# Fitting a nanobody to a phage head-tail adapter protein

The target, a phage head-tail adapter protein from Alphaproteobacteria, poses a mixed chemical problem. Its site is built mostly from strands, where leucines and aromatic rings lie among several arginines and a glutamate. A binder has to cover nonpolar surface while accommodating charged groups that are costly to take out of water.

Target sequence: MADELAGALNQRVAIETWVAARDAAGADTGHWQAAGPAYAAVVPDGAGGVAGEARRSRRRWLVTLRAPTVVSLTSRLIWNGRYLAVLAVESDPRRPDRVQLRCEGREA

Starting nanobody (VHH): QLQLVESGGGLVQAGGSMRLSCAASRNIEDDYMGWHRQAPGKQRELVAKIYDDLTDYADSVKGRFTISRDNTKNTVYLQMNSLKVEDTAVYYCAAAEGFFQPNYWGQGTQVTVSS

Folding the sequences together gives this model.
């Protein structure tokens, strides 16, 4: 039964993944490719450390998605019109139905 | 406006260790830093990344490689242990300002692991 998780996944995010490429001259020509929408839980994550606070008011978020997911270390999320950088992808073997992402976005 | 220079590559026997360094031309505390590698005939792949206090790794290197940085020296390191022949590649240091699209690259350093 996934009712508990389904109720928690109440935010819509768009997932994008960087597709690297180079042209004939060796210049980077990569682009962000849409990898589809997903429902997520998005909550503040206070685990930014002292350096995070000193480097400006960037907000950390803990994002939970249902496993399996296309999200990887080369992904970013779009949530409420903001970009969230995926800093780490974490799985808890005690909860194999979900994946947690540590993300950072910038306040507008 | 950010230059990255890799060093520390070379020839190493399987099972051995090697540390790569990436010197940056400016402070990199606010940058997303990473190591990528490209084996002959393959696409460049992310190996490890570091931002603030968070690190993560490709599955193929977890437990063997460690990324770290020294902000006082503007340098990122990749410690590679238990090297395998399949780790043979050119290793690139990369930096991304803002949102995780690498927009600065080093010229690469060759790592060759012999059996």
């Amino acid at each position: 039964m996934a009712d508990e998780l389904a109720g928690a996944l109440n935010q819509r995010v768009a997932i994008e993944t960087w597709v690297a490429a180079r042209d004939a001259a060796g210049a980077d020509t990569g682009h962000w490719q849409a990898a589809g929408p997903a429902y997520a839980a998005v909550v503040p994550d206070g685990a930014g450390g002292v350096a995070g606070e000193a480097r400006r008011s960037r907000r950390r978020w803990l994002v939970t998605l249902r496993a399996p997911t296309v999200v990887s270390l080369t992904s970013r999320l779009i949530w409420n019109g903001r970009y969230l950088a995926v800093l780490a992808v974490e799985s808890d073997p005690r909860r194999p139905d979900r994946v947690q992402l540590r993300c950072e976005g910038r306040e507008a | 406006q950010l230059q990255l220079v890799e060093s520390g590559g070379g020839l190493v026997q399987a099972g051995g260790s090697m540390r790569l360094s990436c010197a940056a031309s400016r402070n990199i505390e606010d940058d997303y830093m990473g190591w990528h590698r490209q084996a002959p005939g393959k696409q460049r792949e992310l190996v490890a990344k570091i931002y603030d206090d968070l690190t993560d790794y490709a599955d193929s290197v977890k437990g063997r490689f460690t990324i770290s940085r020294d902000n006082t020296k503007n340098t990122v390191y990749l410690q590679m242990n238990s090297l395998k022949v399949e780790d043979t590649a050119v290793y690139y240091c990369a930096a991304a300002e803002g949102f995780f699209q690498p927009n600065y690259w080093g010229q690469g350093t060759q790592v060759t692991v012999s059996s």

All structures here, and all verdicts on whether a mutation helps, harms or preserves binding, are computed rather than measured. Numbering runs sequentially along each chain, without an antibody scheme. Each mutant is compared with the baseline, the best design so far.

## F99G

With F99G in place, the binder plausibly binds the target worse. In the binder's CDR3 loop, F99 rests against target Y83, A85 and R106. Glycine removes that side chain and frees the backbone. The mutant cannot be placed reliably on the target, so either effect could be responsible. F99 stays.

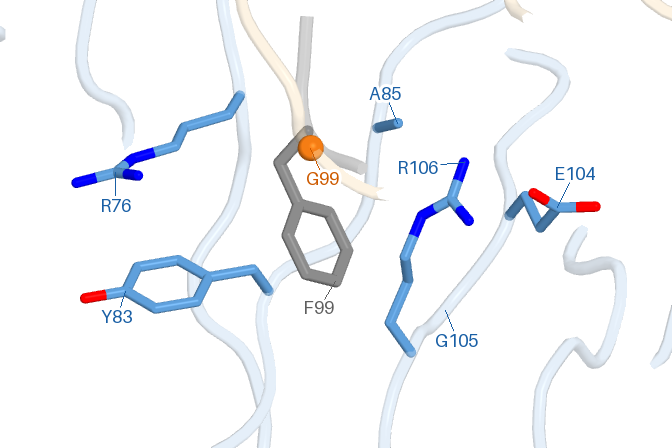
F99G near target Y83, A85 and R106, with the old side chain gray, the new residue orange and target residues blue. Throughout, dashed lines are the polar contacts of just the one model drawn; a bond that most other predictions lack is treated as absent in the text.

## Q101Y

Against the baseline, Q101Y is predicted to be about equivalent. This CDR3 glutamine touches target W18 and W32, whereas tyrosine reaches only W18. Offering the tryptophans an aromatic partner brings no evident gain, and Q101 stays.

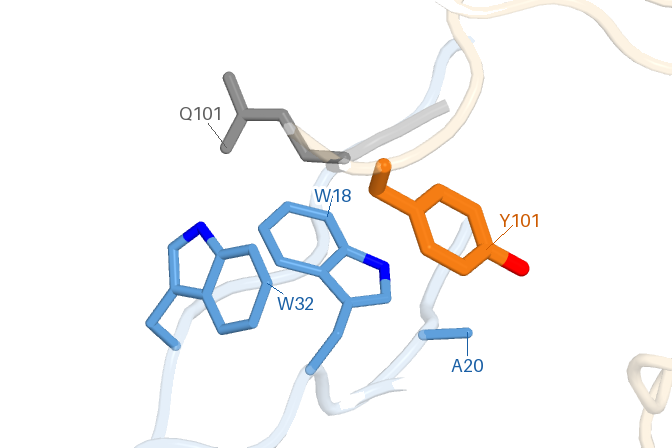
Q101Y beside target W18 and W32.

## D53G

The mutation modeled here is D53G, and it appears to impair binding. D53, in the binder's CDR2, forms a salt bridge with target R60. The mutant's position on the target is uncertain, so lost charge pairing and a looser loop both remain possible causes. D53 stays.

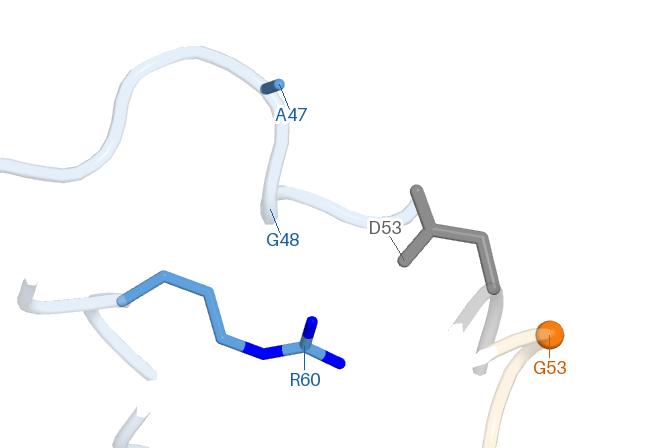
D53G near target A47, G48 and R60.

## Y51R

Checked in silico, Y51R looks like a large upgrade. The CDR2 tyrosine hydrogen-bonds to target R58 and E104 and lies against L87 and E104. Arginine keeps the L87 contact and forms a salt bridge with E104, which also gains a hydrogen bond from binder Y32.

There are apparent costs. R51 sits near target R55, R58 and R60, binder D52 is now close to the like charge of target E104, and binder D53 loses its bridge to target R60. Better pairing with E104 probably outweighs them. Y51R joins the baseline.

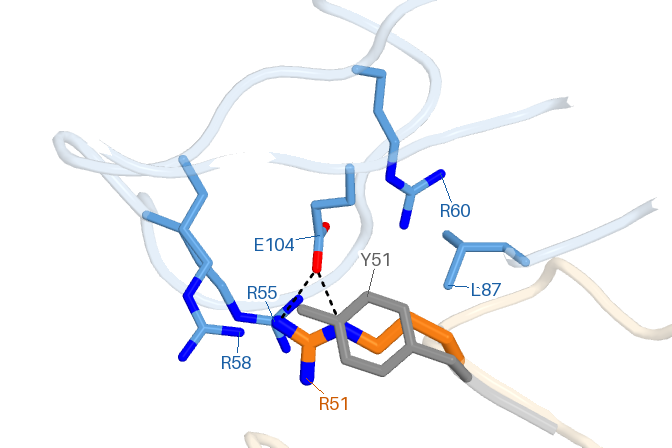
Y51R among target R55, R58, R60, L87 and E104.

## F100K

Upon mutation F100K, the complex is predicted to form about as readily. The CDR3 phenylalanine leans on target R76, while lysine only grazes target W32. The ring's contact seems dispensable, but replacing it gains nothing, so F100 stays.

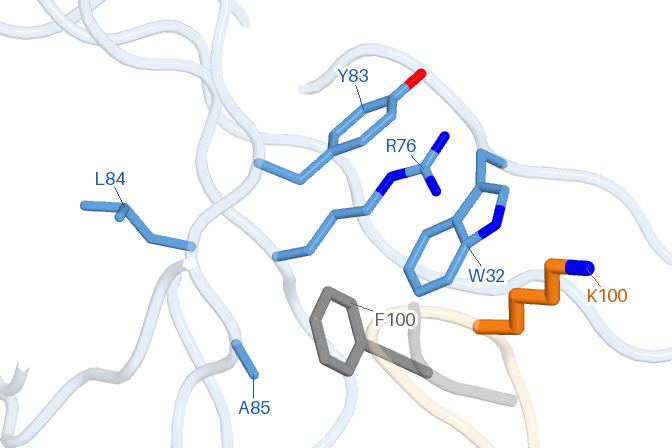
F100K near target W32 and R76.

## D56G

Relative to the baseline, D56G is likely detrimental to predicted binding. D56, in CDR2, fits against target L73 and A88 and hydrogen-bonds to the backbone of V89. Glycine merely brushes target L73 and L87, although binder K49 picks up contact with L87. A carboxylate suits an exposed backbone NH, and losing that bond may explain the decline. D56 stays.

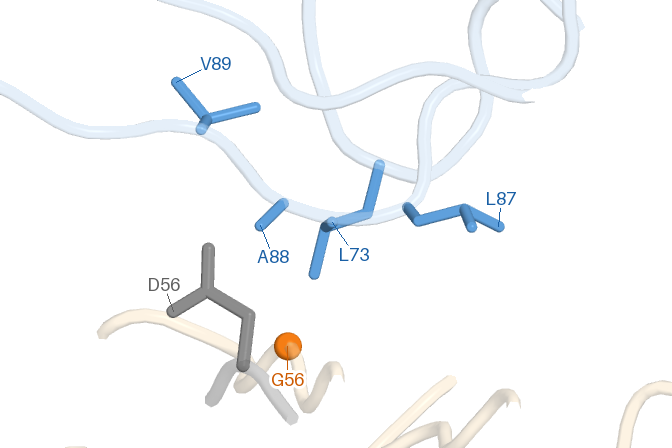
D56G beside target L73, L87, A88 and V89.

## F99Q

With F99Q in place, the binder is expected to bind about as well. In this baseline, F99 contacts target Y83 and R106, while glutamine only skims Y83. Since glutamine is tolerated where glycine is not, having a side chain or restraining the backbone may matter more than aromaticity. The baseline is unchanged.

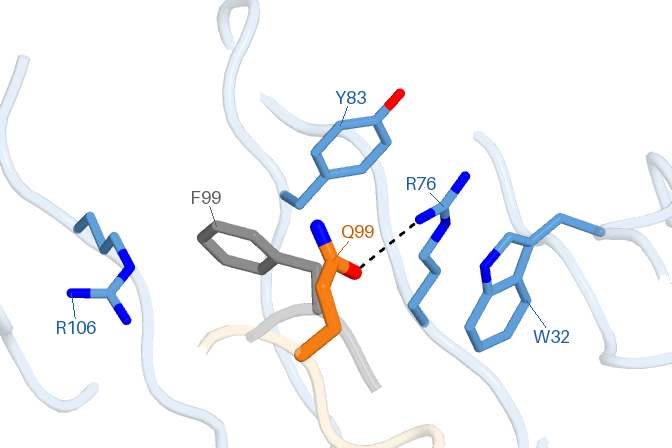
F99Q near target Y83 and R106.

## R51A

Compared with the baseline, R51A is predicted to be worse. Alanine still touches target L87 but loses the salt bridge to E104. Binder Y32 gains packing against E104, and the like-charge encounters of binder R51 and D52 disappear, yet these changes do not compensate. This supports the inference that the bridge is worth its costs. R51 stays.

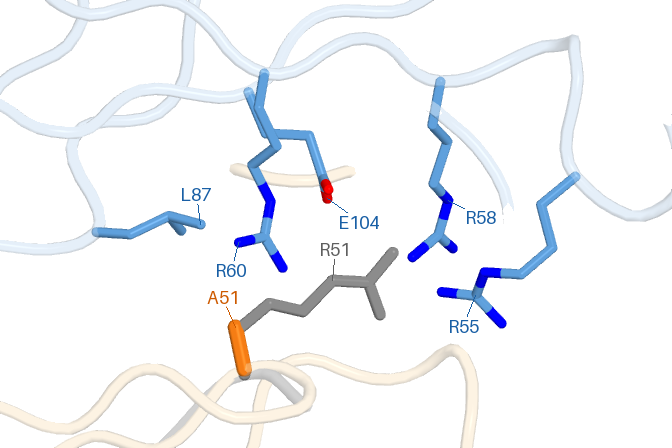
R51A among target R58, R60, L87 and E104.

## D56F

Modeled next is D56F, which appears to impair binding severely. Phenylalanine cannot reproduce aspartate's hydrogen bond to the target V89 backbone, and its ring may be too bulky beside target L73 and A88. No dependable bound structure emerges to check this explanation. D56 stays.

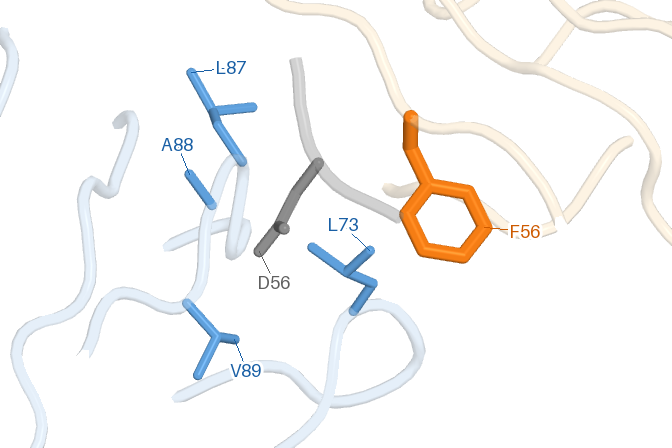
D56F beside target L73, A88 and V89.

## L54F

In silico, L54F looks like an upgrade. The CDR2 leucine touches target L87, A88 and R102, and phenylalanine retains L87 and R102. A broad, flat ring may cover the leucine and the arginine's planar end more effectively.

Elsewhere, binder F99 gains target W32 and R76 while losing R106, binder F100 reaches target L87, and binder D30 loses a salt bridge to target R55. The benefit may therefore arise partly away from the mutation. L54F is carried forward with Y51R.

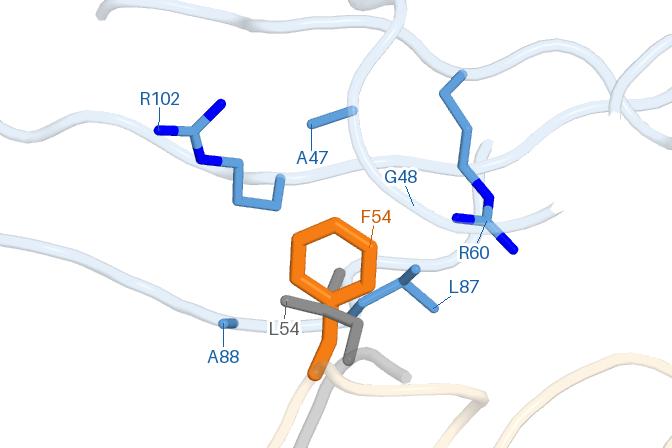
L54F near target L87, A88 and R102.

## D56I

With D56I, the complex is predicted to form far less readily. Isoleucine keeps contact with target L73 and A88 and adds L87, but the hydrogen bond to V89 is gone. Binder K49 also loses its packing against target L73, as does binder F100 against target L87. Nonpolar contact seems a poor substitute for the backbone bond. D56 stays.

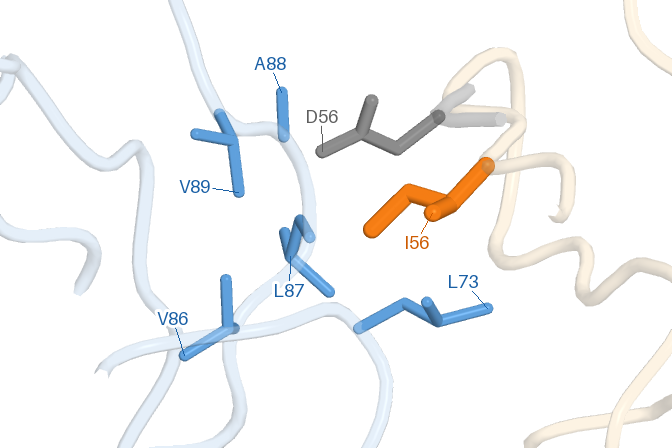
D56I among target L73, L87, A88 and V89.

## Q101K

Q101K is expected to be neutral for binding relative to the baseline. Glutamine now touches only target W18, while lysine reaches both W18 and W32. Lysine can interact favorably with aromatic faces, but no benefit shows here. Q101 stays.

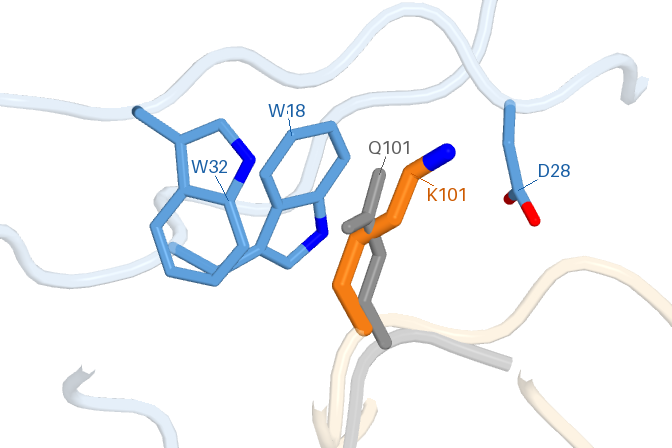
Q101K near target W18, D28 and W32.

## D56F on the L54F baseline

With D56F in this background, the binder is predicted to bind far worse. The ring touches target L73 but gives up aspartate's contact with A88 and bond to V89. Binder framework residue L46 loses target L73 and T74, while binder F99 gains target L84. Bulk at position 56 may disturb neighboring contacts, which would explain why phenylalanine and isoleucine cost more than glycine. D56 stays.

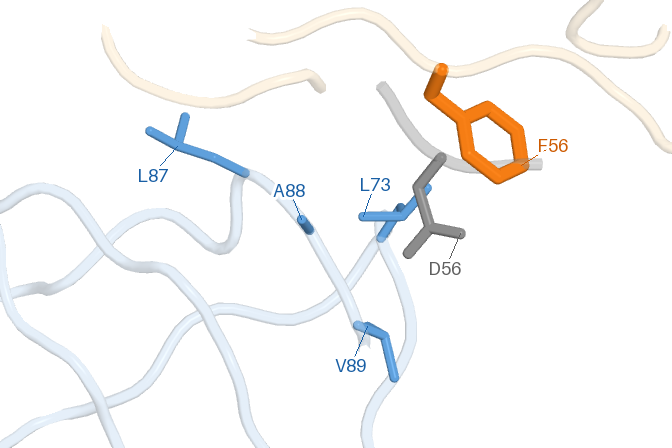
D56F with target L73, L87, A88 and V89.

## Q101W

Set against the baseline, Q101W computes as roughly equivalent. Tryptophan extends glutamine's contact with target W18 to W32 and T74, while binder F100 loses target L87. As with lysine, a wider footprint here brings no evident advantage. The baseline stands.

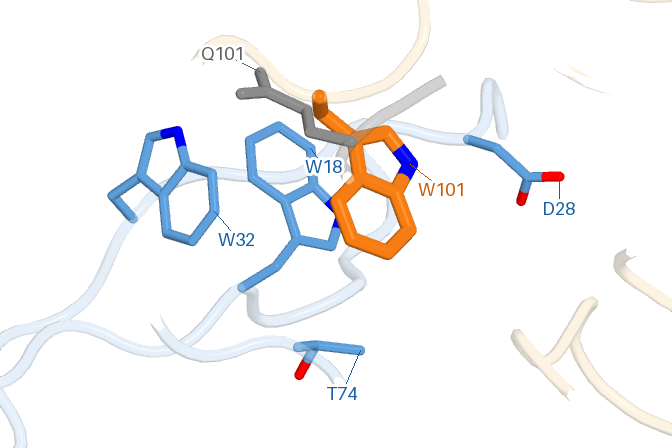
Q101W near target W18, W32 and T74.

## E29W

Here the modeled mutation is E29W, and it appears to leave binding unaffected. The CDR1 glutamate has no consistent target partner. Tryptophan lies against target E53 and R55, and binder E97 gains a backbone hydrogen bond to target R106. The contacts do not explain why these additions yield nothing. E29 stays.

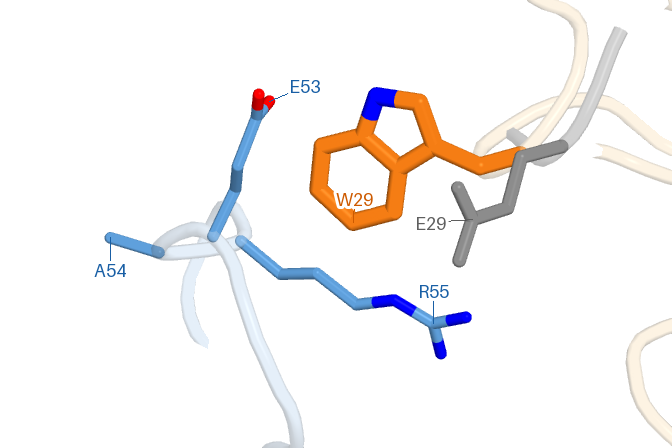
E29W beside target E53, A54 and R55.

## F99G on the L54F baseline

Checked computationally in this background, F99G looks like a downgrade. F99 now nestles among target W32, R76, Y83 and A85, whereas glycine scarcely reaches A85. Binder F100 takes over W32, R76 and Y83 but leaves target L87, and binder Y32 loses target A85. The neighboring ring seems to fill the vacancy at a price. F99 stays.

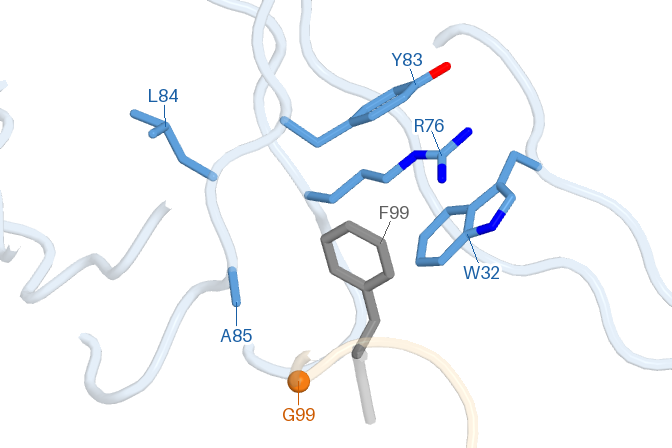
F99G among target W32, R76, Y83 and A85.

## The design with Y51R and L54F

The best design carries Y51R and L54F. It is predicted to bind far better than the starting nanobody, and its interface is modeled with confidence.

Final sequence: QLQLVESGGGLVQAGGSMRLSCAASRNIEDDYMGWHRQAPGKQRELVAKIRDDFTDYADSVKGRFTISRDNTKNTVYLQMNSLKVEDTAVYYCAAAEGFFQPNYWGQGTQVTVSS

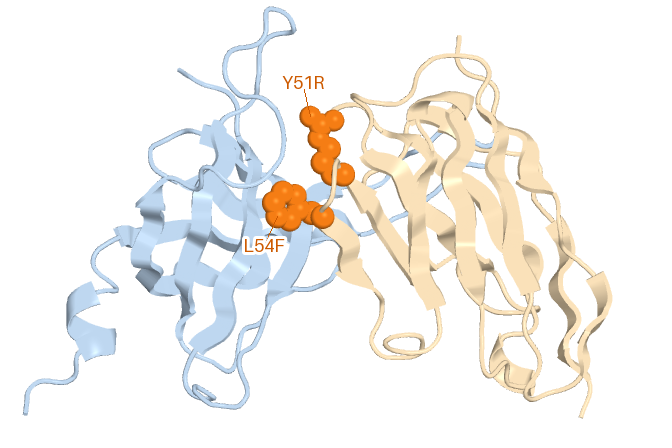
The whole complex, with the target pale blue, the binder pale orange, and the Y51R and L54F side chains as orange spheres.

## What this target wants from a binder

The predictions favor a CDR2 that combines nonpolar cover of target L87 with well-placed polar bonds. At binder position 51 they favor arginine, which pairs with target E104 despite nearby positive charges. At 54 they prefer phenylalanine to leucine, against target L87 and R102. At 56 they favor aspartate, bonded to the target V89 backbone, over every replacement tried.

Other binder residues support the modeled interface, though no mutation tests them. Y32 bonds to target E104, K49 to the backbone of target L73 and V86, and D52 to target R60, while L46 covers target L73 and T74.

In CDR3, position 99 accepts phenylalanine or glutamine. The substitutions tried at binder positions 29, 100 and 101 make little predicted difference, even when they add contacts. The predictions argue against glycine at 53, 56 or 99, against trimming R51 to alanine, and most strongly against bulky hydrophobic side chains at 56.